The site on this target, a flavin reductase-like domain-containing protein, posed a problem of mixed chemistry. Acidic and basic side chains lay close together, alongside polar loops and strands bearing aromatic rings, so a helical minibinder had to cover nonpolar surface while accommodating the charges around it. All structures and binding effects described here were computed, and none was measured.

Target sequence: MDTKQFRNALGSFATGVTIITTRDEQGGAIGVTANSFNSLSLDPPLVLWSIGVKAFSYPAFAKAKHFAVHVLAADQQALSDRFARPSTEKFDGVAFEHGLGEVPLFPGCAAVFECSTERCVEGGDHVIMIGRVERFTVNETALPLMFYRGRYVIPEAGGIFSPPAKV

Starting binder sequence: SDAEELLRIIDELMEKYKNDKELLFMLEAMKEEILEMVKEGTESNKEEIKNSREKLEKIVEEGSENELEKIEKFLDKWLRQFLIQ

The predicted pose of the binder on its target:
């Protein structure tokens, strides 16, 4: 299997972009960019995402009781790149509030889901993180940051909130 | 080989910017991905390595005052496809 071709094929499925945050056992702020977020269940309210077992942040998420999923807005590309980096100093100079379990909450996102960890499921070189959504917020006017074929894309504003074209 | 040249350029940048912890993390991450691509040995990996060497070499040869910023932008773009999962 050619890993590059496989990754490229996976990239044909356009996604949003998220930053997921938590606290480590020492109370340190932890965050990572991911595009694996998806809905799972309405009753109970569950979402999922996956994290690589080699990620710097994996040990913290493996033990996390709470995490927050931030659906990024179109103007948050720099924040996305910052939290994608393999770095331990991601939070220096970044403004955030505190949510459930003192997890960092970023302002200006298209949506935020505050979760308790429901279950973790092994999946090869990743672990599926299943979260029970305890509360959420939505910014109805925010355009989402999207990821397609390894590149950031944003929706054209007229395409999301424009009236249907007349036929 | 293009891989040996690319790894040499990465090692030189790690030495040049040895006091920049964040840049070192990103350079090390790229180095690890290049080594995995070499281990796989596919033609598509060889082409990606060649293109990466050419782009990074051009930035280094240019040697502008904004070299660090150009390297960071290159690394963000290059690593994005590997780090956002």
């Amino acid at each position: 299997m050619d890993t590059k071709q496989f990754r490229n094929a996976l990239g044909s499925f356009a996604t949003g972009v998220t930053i997921i945050t938590t606290r480590d056992e020492q109370g340190g702020a932890i965050g990572v960019t991911a595009n694996s977020f998806n809905s799972l269940s309405l009753d109970p309210p569950l979402v999922l995402w996956s994290i690589g077992v080699k990620a710097f942040s994996y040990p913290a998420f493996a033990k996390a009781k709470h995490f927050a999923v931030h659906v990024l807005a179109a103007d948050q590309q720099a924040l996305s790149d910052r939290f994608a980096r393999p770095s331990t100093e991601k939070f220096d100079g970044v403004a955030f509030e505190h949510g459930l379990g003192e997890v960092p909450l970023f302002p200006g996102c298209a949506a935020v889901f505050e979760c308790s960890t429901e279950r973790c499921v092994e999946g090869g070189d990743h672990v599926i993180m299943i979260g029970r959504v305890e509360r959420f917020t939505v910014n109805e006017t925010a355009l989402p940051l999207m990821f397609y074929r390894g590149r950031y894309v944003i929706p054209e504003a007229g395409g999301i909130f424009s009236p249907p074209a007349k036929v | 080989s293009d891989a040996e040249e690319l790894l040499r350029i990465i090692d030189e940048l790690m030495e040049k910017y040895k006091n920049d912890k964040e840049l070192l993390f990103m350079l090390e991450a790229m180095k690890e991905e290049i080594l995995e691509m070499v281990k796989e040995g596919t033609e598509s990996n060889k082409e990606e390595i060649k293109n990466s060497r050419e782009k990074l070499e051009k930035i280094v040869e240019e040697g502008s005052e904004n070299e660090l910023e150009k390297i960071e932008k290159f690394l963000d773009k290059w690593l994005r496809q590997f780090l956002i999962q």

Each variant was made from, and compared with, the best design up to that point, called the parent sequence.

## Variant 1: E22Q, E40R, T42I and S44N

Together, E22Q, E40R, T42I and S44N were predicted to make binding less tight. In the parent, binder E22 formed a salt bridge with target R85, while E40, T42 and S44 met D2 and T3 at the target's N-terminus. The variant could not be placed reliably on the target, and no single replacement could be blamed.

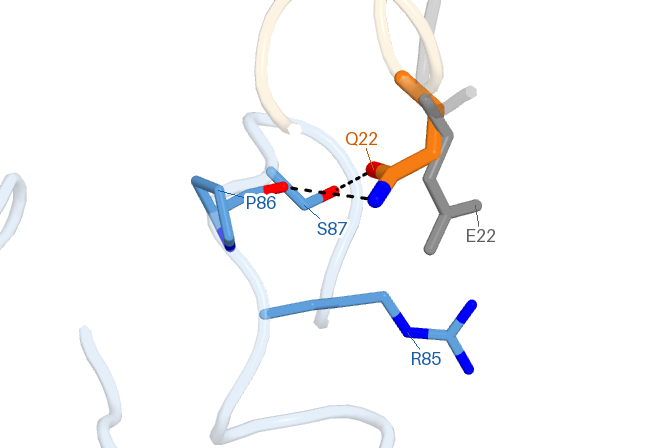
E22Q is shown near target R85, P86 and S87, with the old side chain gray, the new one orange and target residues blue. Here and below, any dashes link polar atoms that lie close in one sampled model; some don't hold up in repeat predictions, and the text doesn't count them.

## Variant 2: Q85S

Q85S, at the binder's C-terminus, left predicted binding unaffected. Glutamine had hydrogen-bonded to target S36 and H126, whereas serine made a backbone-to-backbone hydrogen bond with target N35. The glutamine side chain appeared dispensable, and Q85 stayed.

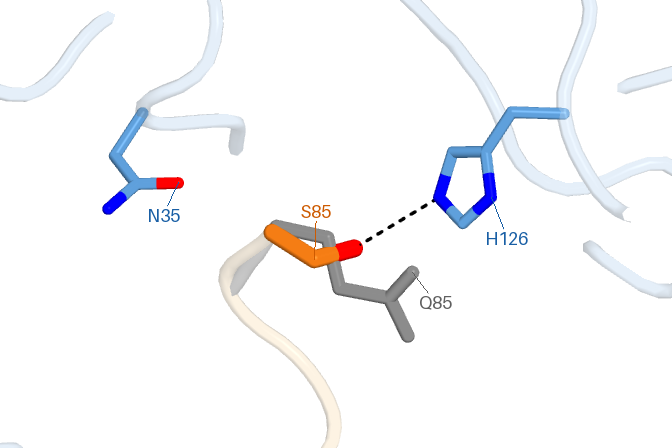
Q85S is shown with target N35 and H126.

## Variant 3: Q85M

Introduced at the same position, Q85M conserved the modelled affinity. Methionine traded the hydrogen bonds for nonpolar contact with target L10, and binder F25 gained contact with target F56. This terminal position seemed tolerant of quite different chemistry, and the parent was kept.

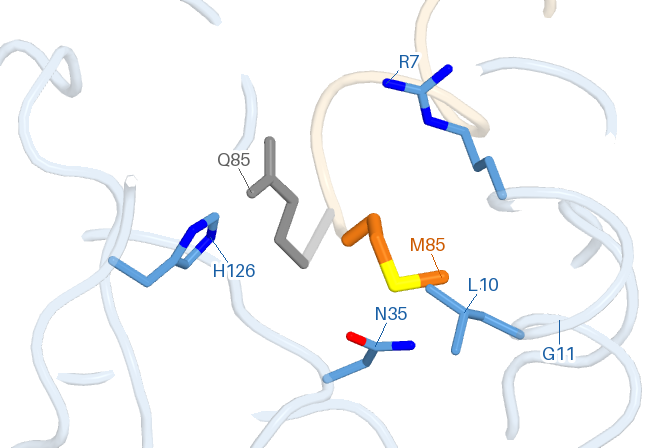
Q85M is shown with target R7, L10, G11, N35 and H126.

## Variant 4: L79Y

When L79Y was introduced into helix 4, predicted binding improved. Leucine had made no steady target contact, but tyrosine lay against target R85 and P86. A flat ring suits both arginine and proline, which probably explained the gain.

The surroundings also shifted. Binder E22 gave up its salt bridge with R85 for hydrogen bonds to target S87 and T88, while binder L83 and I84 lost contact with target A84 and T33, respectively. This variant became the parent sequence.

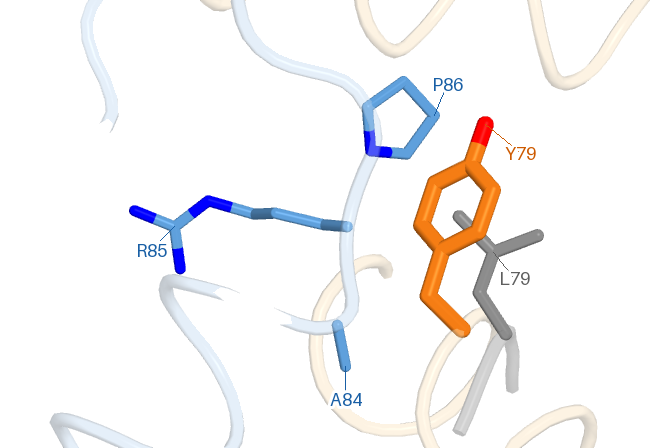
L79Y is shown with target A84, R85 and P86.

## Variant 5: E48K

The E48K change in helix 3 hurt computed binding. Glutamate had rested against target K4 and formed a salt bridge with it; lysine made no steady contact. The charge reversal presumably replaced attraction with repulsion, and E48 was retained.

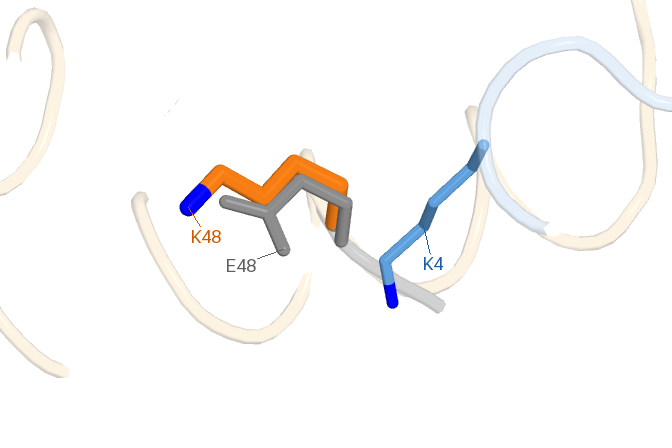
E48K is shown with target K4.

## Variant 6: L83I

The L83I variant was expected to bind more tightly than its parent. Leucine, at the end of helix 4, touched target T33, F147 and Y152. Isoleucine kept these and added N35 and A84, while binder S44 gained a hydrogen bond to target Q5. Since the two side chains are isomers, shape was the likely cause: branching nearer the backbone seemed to fit this patch better. I83 was carried forward.

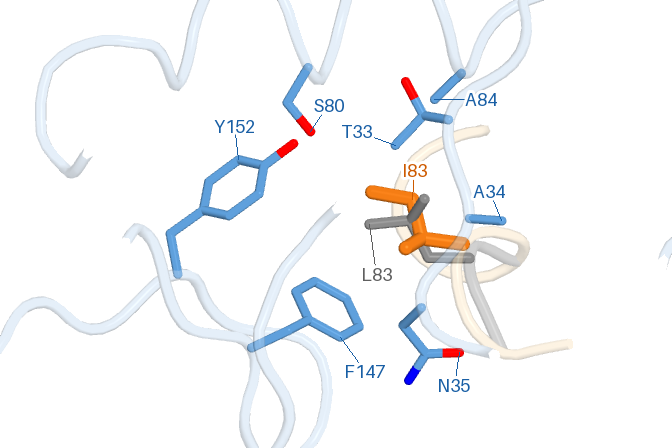
L83I is shown with target T33, A34, N35, S80, A84, F147 and Y152.

## Variant 7: D76E

D76E, in helix 4, had no appreciable effect on predicted binding. Both acids formed a salt bridge with target R85 while lying against the similarly charged D81. The extra methylene apparently left this compromise intact, and the parent was unchanged.

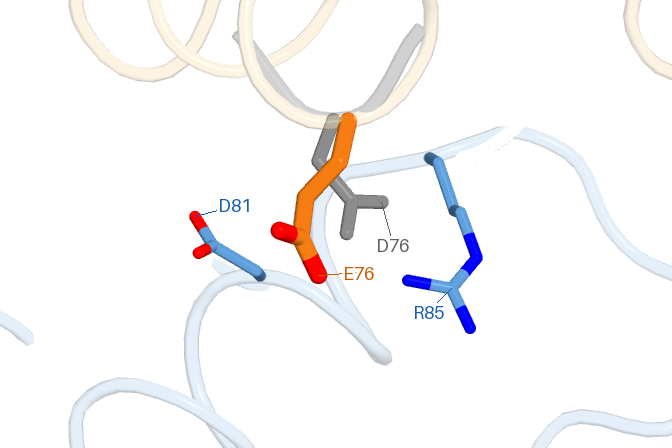
D76E is shown with target D81 and R85.

## Variant 8: Y79N

Placed in the binder, Y79N severely compromised the modelled affinity. Tyrosine had covered target R85 and P86, and with asparagine no dependable binding arrangement emerged. Given leucine's earlier lack of contact, this suggested that the position benefited from a ring's reach and broad face. Y79 stayed.

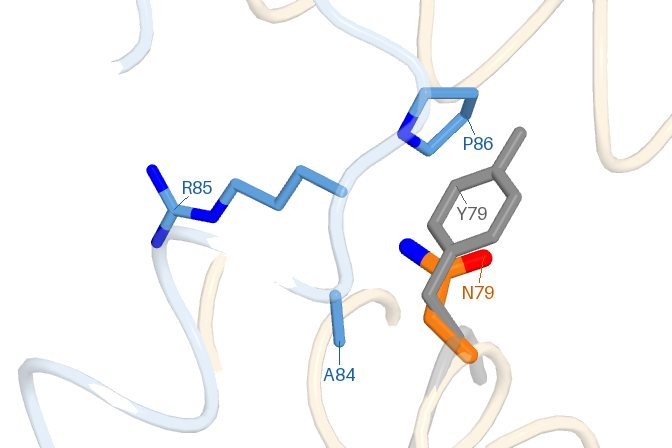
Y79N is shown with target A84, R85 and P86.

## Variant 9: F82Y

When F82Y was made in helix 4, predicted binding was essentially unchanged. Either ring rested on target R7, so the added hydroxyl seemed to offer little. Binder Q85 gained a hydrogen bond to the backbone of target G52 but stopped leaning on H126. The replacement was not kept.

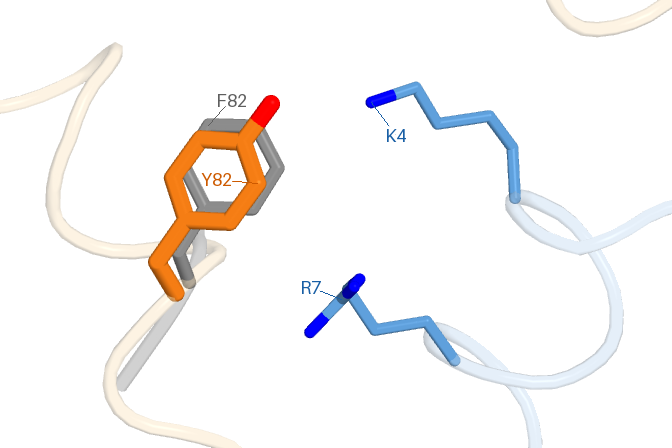
F82Y is shown with target K4 and R7.

## Variant 10: E22F, F25Y, E48H and F82A

Combining E22F, F25Y, E48H and F82A hurt computed binding badly. The replacements removed the glutamates that bonded to target S87, T88 and K4, took away the ring beside R7, and altered the ring against F56 and the P86–T88 loop. The modelled placement became uncertain, so their contributions could not be separated. None was adopted.

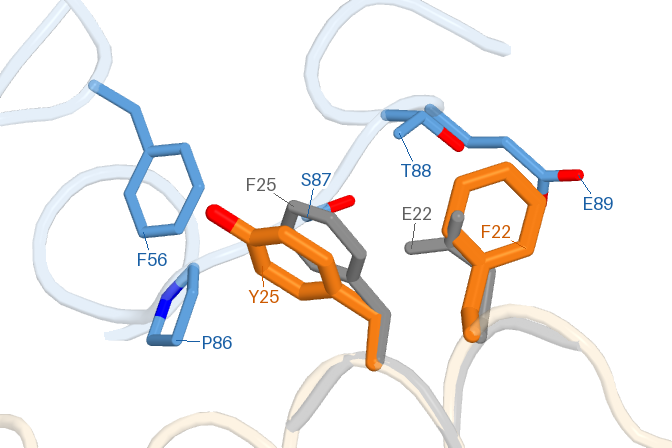
F25Y and E22F are shown with the variant laid onto the earlier design's pose, beside target F56, P86, S87, T88 and E89.

## Variant 11: S44D

The S44D variant was predicted to bind less tightly than the parent. Serine in helix 3 had hydrogen-bonded to target D2 and Q5. Aspartate still touched K4, but lost those bonds and brought a negative charge beside D2, a plausible source of repulsion. Binder D76 also lost its close contact with target D81. S44 remained.

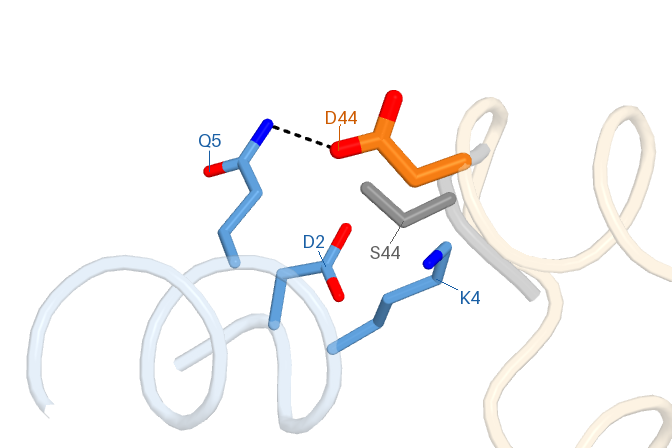
S44D is shown with target D2, K4 and Q5.

## Variant 12: R80K

R80K, in helix 4, diminished predicted binding. Lysine preserved contact with target F147 and Y152 but lost the salt bridge to D81, and binder D76 no longer rested against D81. Positive charge alone seemed insufficient; arginine's longer reach and broad guanidinium group probably let it engage the acid and the rings together. R80 was retained.

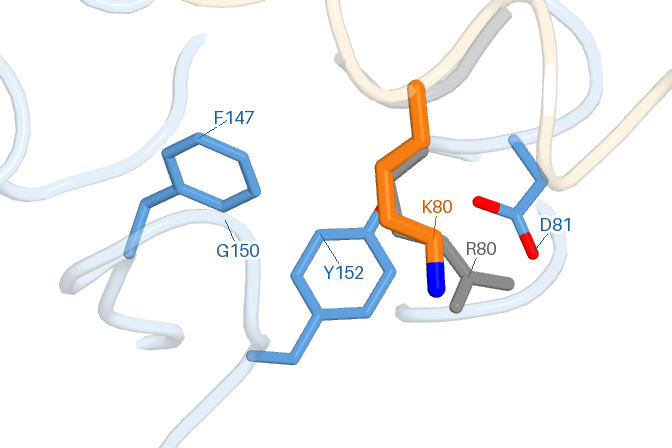
R80K is shown with target D81, F147, G150 and Y152.

## Variant 13: F25L

Introduced into helix 2, F25L improved the modelled affinity. Phenylalanine had touched target F56, P86, S87 and T88, whereas leucine touched only P86 and S87. The contacts did not explain the gain, although a smaller side chain may have sat more comfortably against the loop. This variant became the parent sequence.

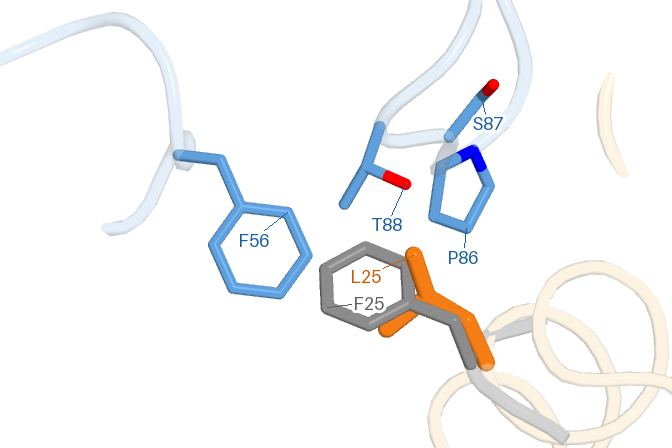
F25L is shown with target F56, P86, S87 and T88.

## Variant 14: E22Y

When E22Y was introduced into helix 2, predicted binding weakened sharply. Glutamate had hydrogen-bonded to target S87 and to both the side chain and backbone of T88. Tyrosine lost these bonds, instead bonding to R85 and lying along R85, S87 and E89. Binder Q85 also shifted a backbone hydrogen bond from target H126 to N35.

The carboxylate's hold on the loop apparently outweighed the cost of sitting near the acidic E89, and E22 stayed.

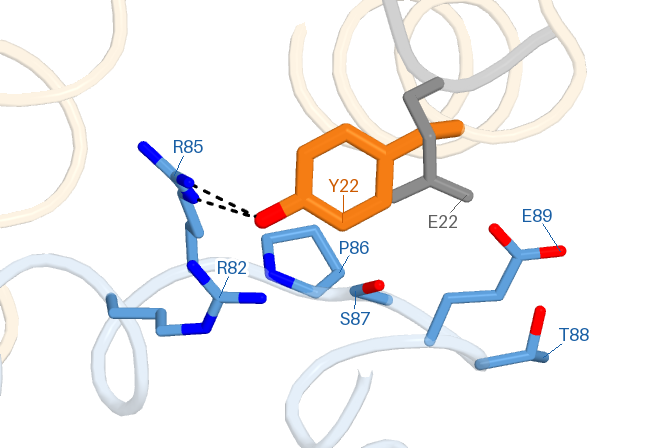
E22Y is shown with target R82, R85, P86, S87, T88 and E89.

## Variant 15: E22L, L25V, E40N and I83T

The combination of E22L, L25V, E40N and I83T greatly hurt computed binding. It removed the carboxylates bonded to target S87, T88 and T3, shortened the side chain beside P86, and put a hydroxyl into the patch by F147 and Y152. No trustworthy complex was obtained. The loss of E22 was a reasonable suspect, but was not isolated here, and the parent was kept.

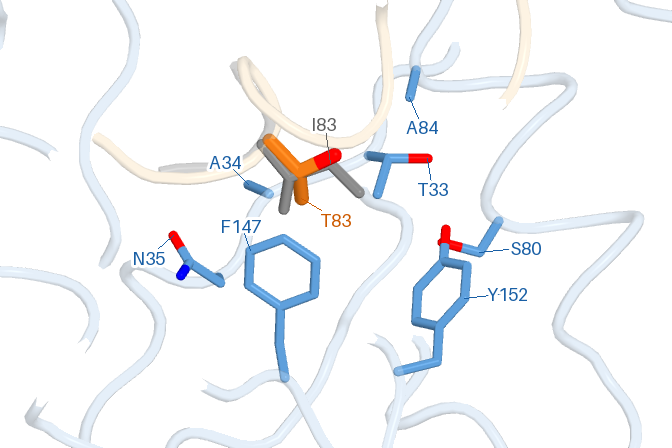
I83T is shown with target T33, A34, N35, S80, A84, F147 and Y152.

## Variant 16: D20E, A29V, N45Y and D76T

The variant carrying D20E, A29V, N45Y and D76T was expected to bind more tightly than its parent. Binder loop position 20 made no steady contact before or after, and valine in helix 2 met target P86 as alanine had. In helix 3, asparagine had only grazed target K4, whereas tyrosine lay against T3 and K4. Threonine kept contact with target D81, shedding both the like-charge pairing and the salt bridge to R85. Binder R80 lost contact with target F147.

Added contact or reduced repulsion could have helped, but no replacement could be credited alone. All four were carried forward.

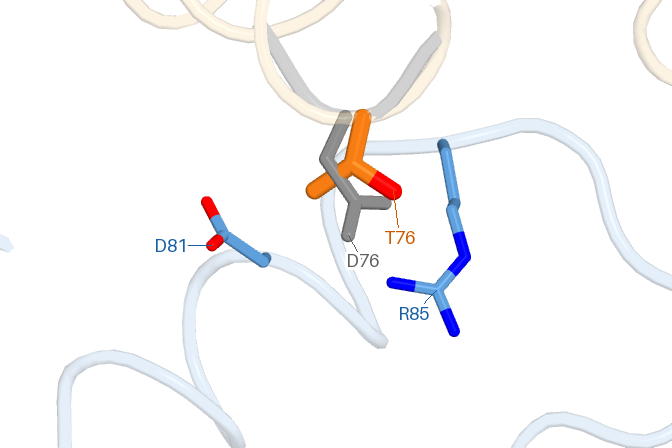
D76T is shown with target D81 and R85.

## What the predictions favored

The best design was variant 16, which carried D20E, F25L, A29V, N45Y, D76T, L79Y and L83I. It was confidently placed on the target and predicted to bind far better than the starting binder.

Final binder sequence: SDAEELLRIIDELMEKYKNEKELLLMLEVMKEEILEMVKEGTESYKEEIKNSREKLEKIVEEGSENELEKIEKFLTKWYRQFIIQ

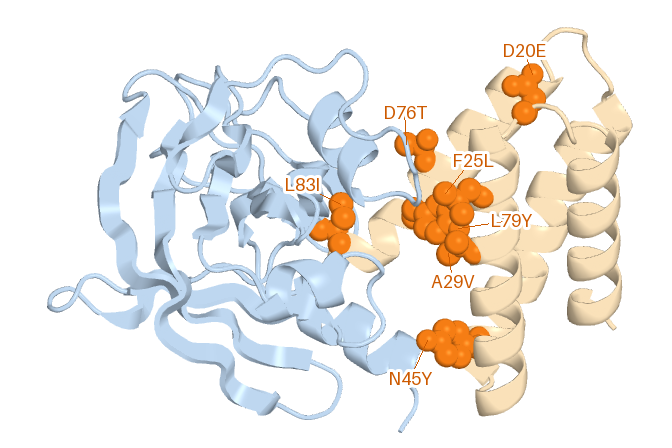
The final complex is shown with the target pale blue, the binder pale orange and side chains that differ from the start as orange spheres.

The predictions favored a ring at binder position 79 against target R85 and P86, isoleucine at 83 against the patch including T33, F147 and Y152, and leucine over phenylalanine at 25. Around these, they favored specific polar partners: binder E22 for target S87 and T88, S44 for D2 and Q5, E48 for K4, and R80 for D81. Binder V29, Y45 and T76 were supported only as part of a group, while positions 82 and 85 tolerated the single replacements tried.

The replacements to avoid, by these predictions, were tyrosine at 22, an acid at 44, a positive charge at 48, a small polar side chain at 79, and lysine in place of arginine at 80.